The surface this nanobody covers on NinB, a protein from an unclassified Microbulbifer, has two parts: helices bearing hydrophobic side chains and arginines, and a neighboring stretch of strands and loops with exposed backbone.

Target sequence: MAEELIRDEFSKARLLKFIKSLDLKGKPWKFKWNQHNPNSWPMMKTWRMWMGETAEWMAARGATMPLCMKGGKPYGQRPFNGQDAHELFVSQHLGLDANGKRYKTASGDKGEMLRMMDMHLAWATERGLFLTVPGEGEFMKLKRQGES

Starting nanobody: QVQLVESGGGSVQAGGSLRLSCAASGSTSSLKVLGWFRQAPGKEREGVAALNKVGGSTYYANSVKGRFTVSLDNAKNTVYLQMNSLKPEDTALYYCAAAPVSLSNFNAEDLYDYWGQGTQVTVSA

Folding the sequences together gives this model.
């Protein structure tokens, strides 16, 4: 039995056309339906969760950031946090563009975002950090499309 | 993106001195901690000394305090480990390592993203 997602007028019309074409003289037709919950995990949301998980893991192992006054001399340390992880790992995984500037993940290049997230998953796995990966999130959907 | 190359290992008699060097190349401005680890035959790798590039703080394992000194030449991106009053138990493969974050525990190996190939230090009785 094939599955059909009804998400727009085109797919709705296609289902209606199929129903209208059914032969009722043979075996009965059986339908099952439920309202599909859309994916609530865009790649940026998953990435932000990973940066929090990564930062907690690193901070538990002693990662810190210096607290600096203007003038650059540190006066203390604070635990490494998710924003620190974001700044670090965007630079580490994507490097610099052709003009020597850091890539911006908000620029909307999904291929680059996917590559960065794959690199971070590998980095984490190598170190025994097991990131939470939503199975029906955008990251997994795009990975499946690229691997089919 | 960062390469670390150690040098200066060798053999010495107990009581002697050696100076290890670790040249860092590549995207070295992102590094926050430079450290030295060692692994003796049959033992787990252990932190020896580390230097925080921000503020210049240094850290030492208790077994080497007063005998070893870590230092940095920023112009050359080279960290040194001066080892004095060497003992046979200092015999090990010495690794340079670098972390892109500051560390409250310099022994946190998992936070060092870059490692050198190691240089052998052998101290005979």

The binder's CDR3 loop makes most of the starting contacts, pairing its backbone with target G62 and T64 and reaching helical residues such as W57, R61, L88 and R127. CDR2 meets target P66 and P74. Every structure and binding outcome here is a computer prediction, not a measurement.

Each mutant is compared with its parent, the best design so far. Edited residues are the binder's, and the residues they touch are the target's.

P100 rests against target L88, while N107 makes no steady contact. Should P100L/N107S be considered a predicted gain-of-binding mutant?

Result: Yes, it gains predicted binding and becomes the parent. L100 touches both L88 and Q92, although binder D113 loses its hydrogen bond to Q92. Leucine's longer reach probably helps, but neither edit is tested alone.

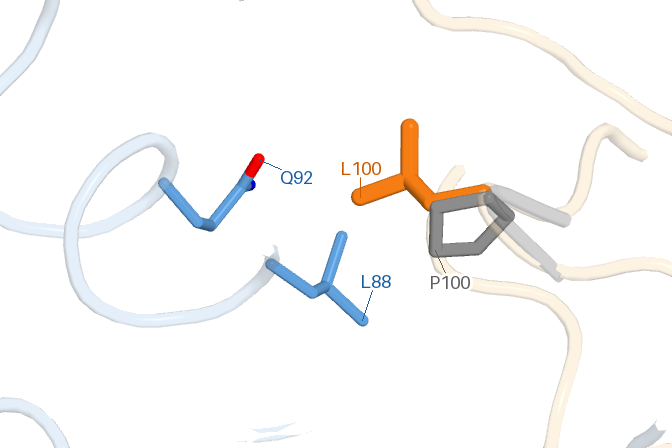
P100L beside target L88 and Q92, with the old side chain gray, the new one orange and target residues blue. These views use one predicted model apiece and draw its polar contacts as dashes; the text follows the consensus of the predictions, so the two can differ.

In CDR2, G55 grazes P74 and G56 has no steady partner. In which direction does G55I/G56D push predicted binding?

Result: Nowhere; it stays about level, and the parent is kept. I55 settles against P74 as binder V54 loses it, so the contact may simply change hands. Added contacts from binder S102 to T64 and L111 to W57 bring no net gain.

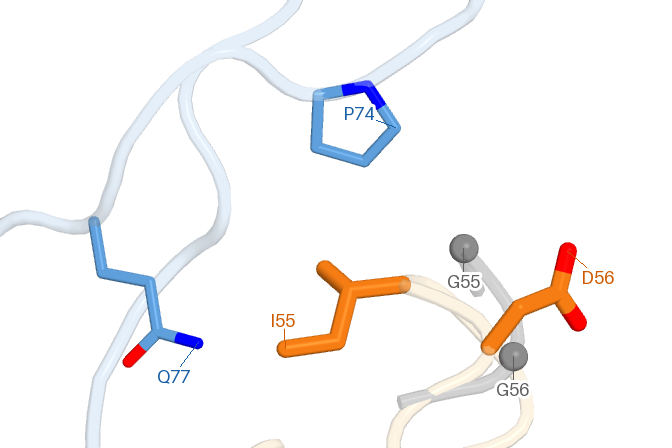
G55I/G56D near target P74 and Q77.

D113 hydrogen-bonds to W123 and forms a salt bridge with R127. L103 brushes G62, A63 and T64, and Y114 brushes Q92. Is L103M/D113Y/Y114F expected to bind worse?

Result: Yes, worse. Y113 lies against W123, but both polar links are gone. M103 and F114 remain peripheral, so losing the aspartate is the likeliest cause.

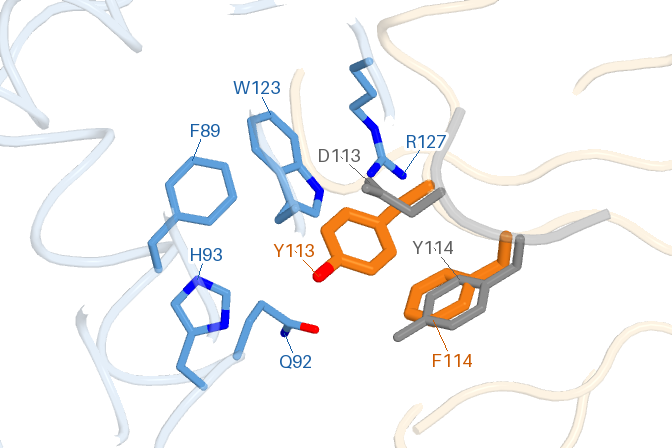
D113Y/Y114F near target Q92, W123 and R127.

G55 still grazes P74, S104 hydrogen-bonds to the G62 backbone, and D110 touches W57 while pairing with the charge of R61. Is G55I/S104N/D110S a predicted improvement or a regression?

Result: An improvement, and the new parent. I55 takes over P74 from binder V54 and also reaches Q77. N104 keeps the backbone pairing and fits against G62 and T64. S110 retains W57, trading the salt bridge for a backbone hydrogen bond to R127. Binder S102 gains a hydrogen bond to T64 and contact with P66. The broader coverage plausibly helps, though no single edit can take the credit.

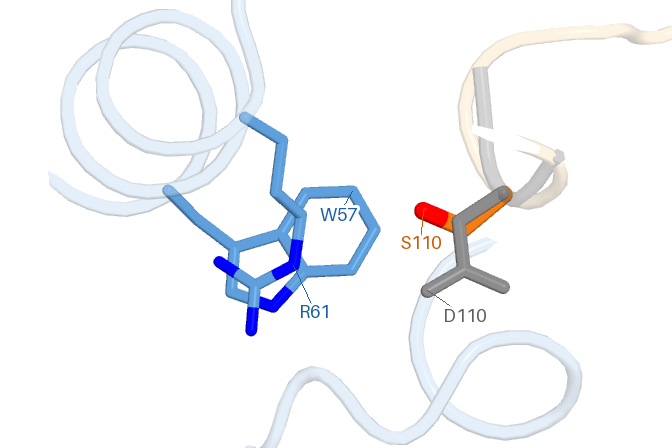
D110S beside target W57 and R61.

S102 now bonds to T64 through both backbone and side chain, and touches P66. S110 leans on W57, and Y112 skims R127. How does S102G/S110A/Y112F alter the modelled interaction?

Result: It is greatly diminished. Backbone hydrogen bonds survive, but G102 loses P66, A110 loses W57, and F112 has no steady contact. Each edit removes a hydroxyl, and glycine may also loosen the loop.

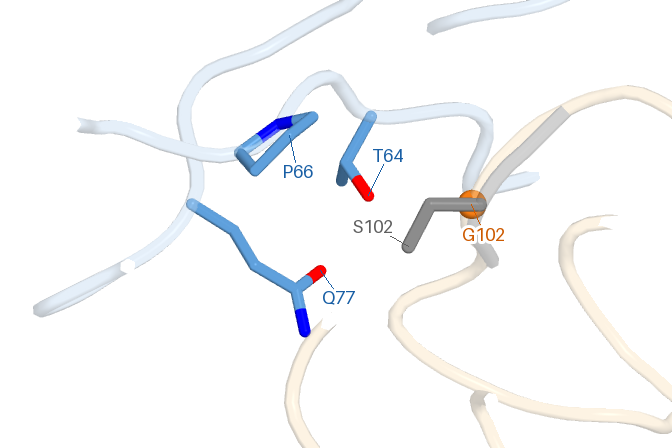
S102G beside target T64, P66 and Q77.

Next to S102 and its bonds with T64, L103 lightly touches the G62–T64 stretch and Q77, while Y112 skims R127. Should S102V/L103I/Y112K count as a predicted gain of binding?

Result: No, predicted binding falls sharply. The binder cannot be placed reliably, so its new contacts are unknown. Valine lacks the hydroxyl that bonds to T64, which may contribute.

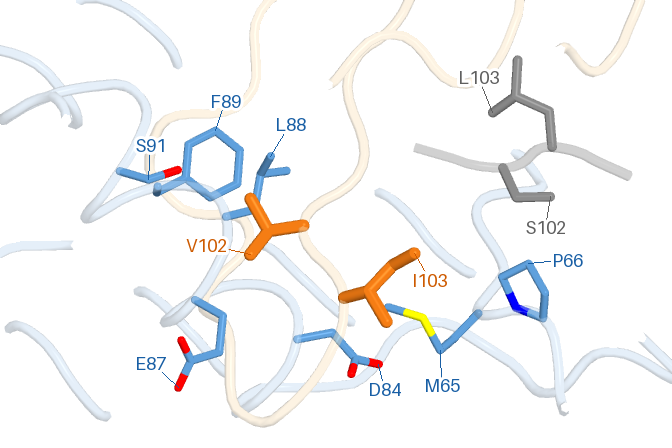
S102V/L103I laid onto the parent's pose, with target M65, P66 and L88.

V54 and S102 both touch P66, and L111 nestles among M58, R61 and A63. Which way does V54R/S102Q/L111K push predicted binding?

Result: Steeply downward, with no dependable pose. Lysine would put a positive charge in a largely nonpolar spot beside R61, and the other two larger side chains may crowd P66.

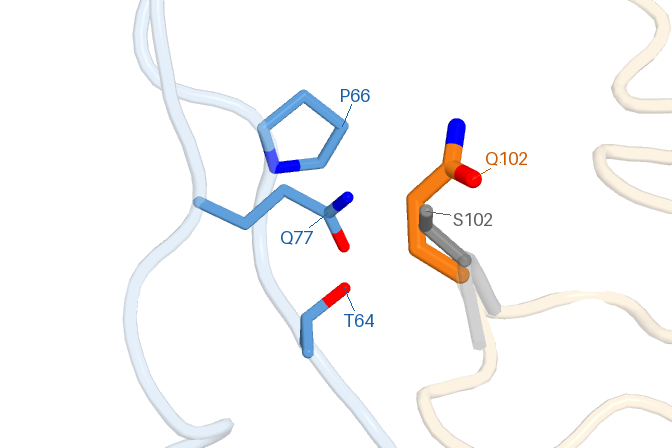
S102Q laid onto the parent's pose, with target T64, P66 and Q77.

S102 sits closely against T64, whereas Y112 hardly reaches R127. Is S102N/Y112S predicted to bind worse?

Result: Yes, far worse, and its placement is uncertain. Asparagine can hydrogen-bond but may be too large here. Alternatively, the tyrosine may support the loop's shape.

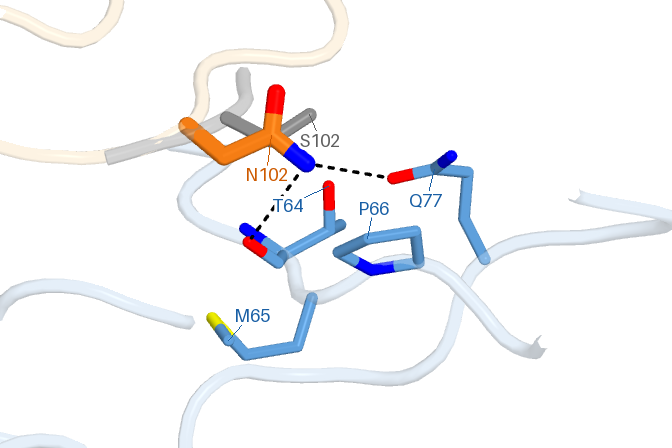
S102N near target T64, M65, P66 and Q77.

S110 meets W57 and R127, L111 meets M58, R61 and A63, and Y112 stays on the fringe near R127. Is S110M/L111I/Y112N an improvement or a regression in predicted binding?

Result: A large regression, with no trustworthy contacts to inspect. Methionine's bulk, isoleucine's different branching or the missing aromatic ring could each disturb the fit against the helices.

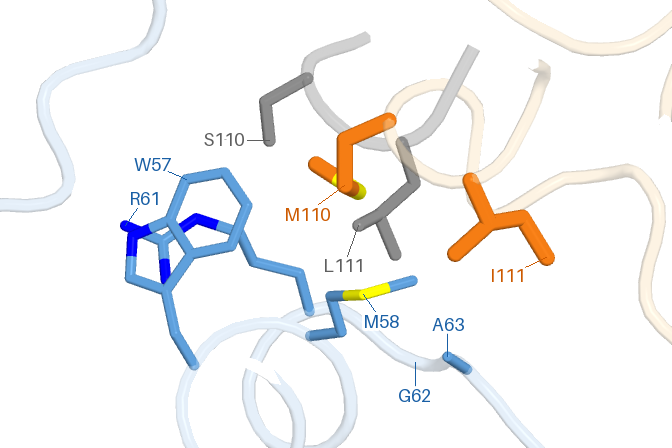
S110M/L111I near target W57, M58, R61 and A63.

L100 spans L88 and Q92, N104 lies along G62 and T64, and A108 touches R61. What does L100T/N104M/A108D do to the modelled interaction?

Result: It is much diminished, even though D108 adds a salt bridge with R61 and M104 keeps its predecessor's contacts. T100 scarcely reaches L88 and Q92, making lost hydrophobic packing the most visible explanation.

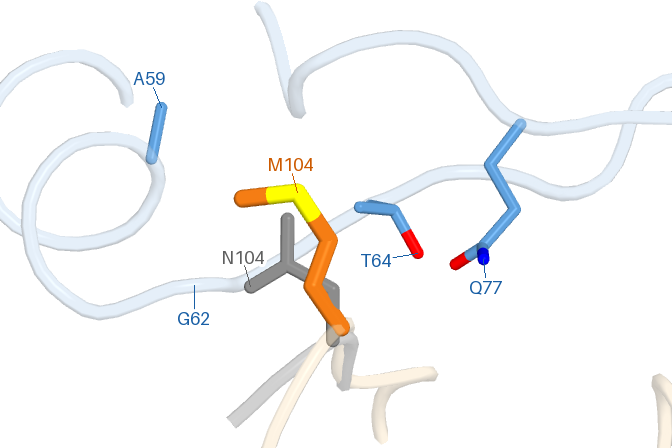
N104M beside target G62, T64 and Q77.

V54 on P66, L100 on L88 and Q92, and L111 on M58, R61 and A63 are all aliphatic. Is V54F/L100F/L111E a predicted gain-of-binding mutant?

Result: No, it loses heavily in the prediction, and no convincing complex emerges. Burying glutamate near M58 is probably costly despite nearby R61, and the two rings may not fit.

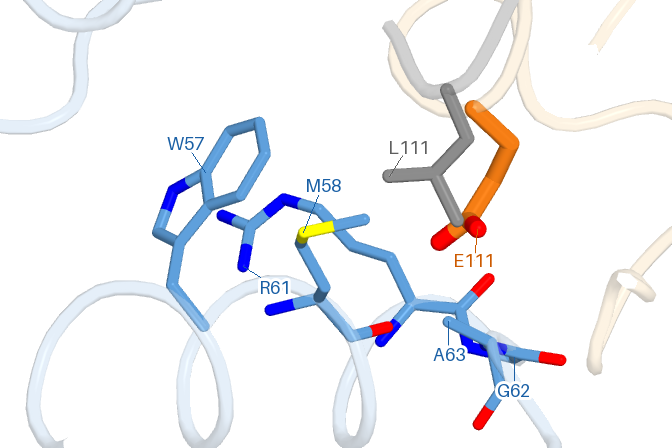
L111E laid onto the parent's pose, with target W57, M58, R61 and A63.

I55 covers P74 and Q77, N104 adjoins G62 and T64, and Y112 grazes R127. In which direction does I55K/N104L/Y112N move predicted binding?

Result: Far downward, leaving the pose unresolved. Possible causes include a charge beside P74, loss of the polar amide at 104, and a loop less well supported without tyrosine.

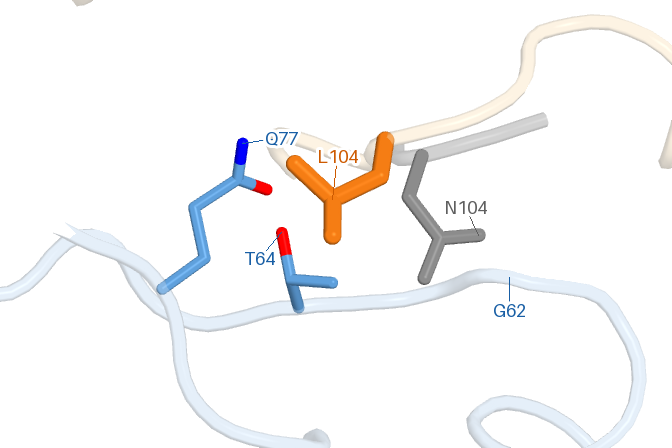
N104L laid onto the parent's pose, with target G62, T64 and Q77.

S110 lies against W57, with L111 next door against M58, R61 and A63. Is S110V/L111T expected to bind worse?

Result: Yes, much worse, with no reliable placement. Binder Y112 is intact, so this pair matters in its own right. Threonine probably underfills leucine's place, and adjacent beta-branched residues may strain the loop.

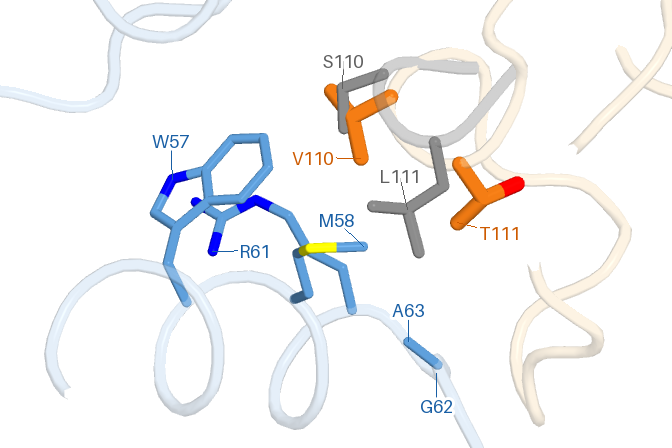
S110V/L111T laid onto the parent's pose, with target W57, M58 and R61.

S102 and N104 pair with the backbone of T64 and G62, flanking the lightly engaged L103. Does S102L/L103S/N104A improve on the parent's predicted binding, or regress?

Result: It regresses severely, and the binding mode is unclear. Leucine may crowd T64 while alanine offers less packing surface, together upsetting the backbone pairing.

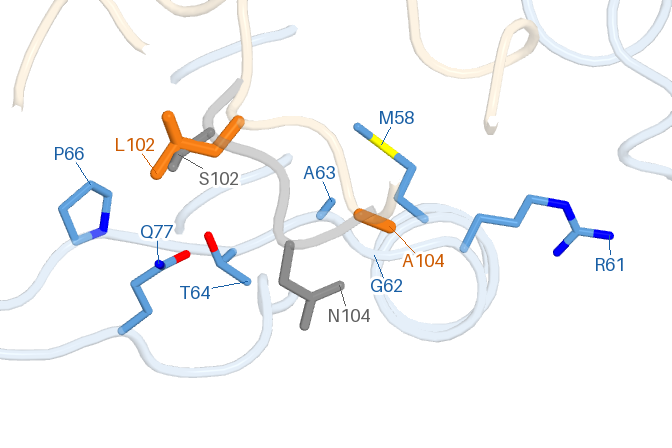
S102L/N104A laid onto the parent's pose, with target G62, T64 and P66.

I55 contacts P74 and Q77, L103 skirts G62 and its neighbors, and N104 bonds to the G62 backbone. How does I55V/L103F/N104G change the computed interaction?

Result: It is strongly diminished. V55 keeps only Q77, and although F103 presses on G62, G104 loses the backbone bond. Binder L100, S102 and L111 also lose Q92, P66 and A63, respectively, suggesting that the whole loop shifts, perhaps through glycine's flexibility.

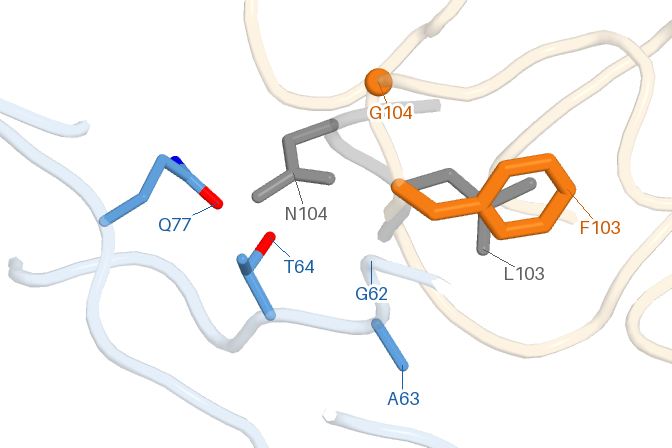
L103F/N104G near target G62, A63, T64 and Q77.

The best design is therefore G55I/P100L/S104N/N107S/D110S. Its predicted binding is far better than the starting design's, with moderate confidence in the modelled interface.

Final nanobody: QVQLVESGGGSVQAGGSLRLSCAASGSTSSLKVLGWFRQAPGKEREGVAALNKVIGSTYYANSVKGRFTVSLDNAKNTVYLQMNSLKPEDTALYYCAAALVSLNNFSAESLYDYWGQGTQVTVSA

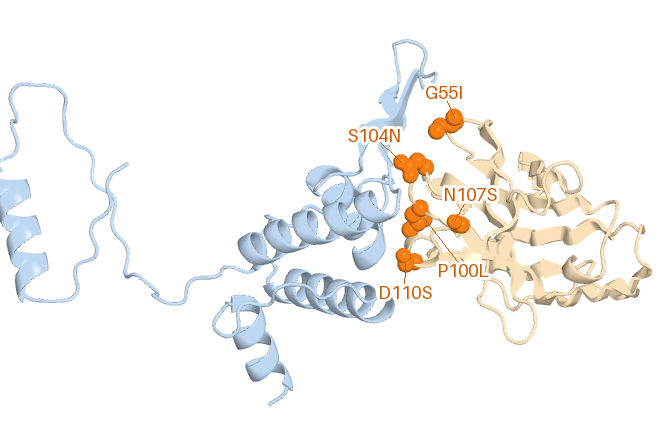
The final complex, with the target pale blue, the binder pale orange and side chains that differ from the start as orange spheres.

The predictions favor a CDR3 that pairs its backbone with target G62 and T64, using a small serine at binder position 102 and asparagine at 104. Around this, they favor aliphatic binder side chains: L100 on target L88 and Q92, V101 on M58 and F80, L111 among M58, R61 and A63, V54 on P66, and I55 on P74 and Q77. Binder D113 supplies an acidic partner for target W123 and R127, while serine serves at 110 without a salt bridge.

Because the edits come in groups, these preferences are inferences. The predictions argue against replacing binder S102 or D113, putting charged or beta-branched residues at 111, shortening L100, or placing glycine in the paired stretch. They also favor keeping Y112: every mutant that changes it fares far worse, although its faint target contact does not explain why.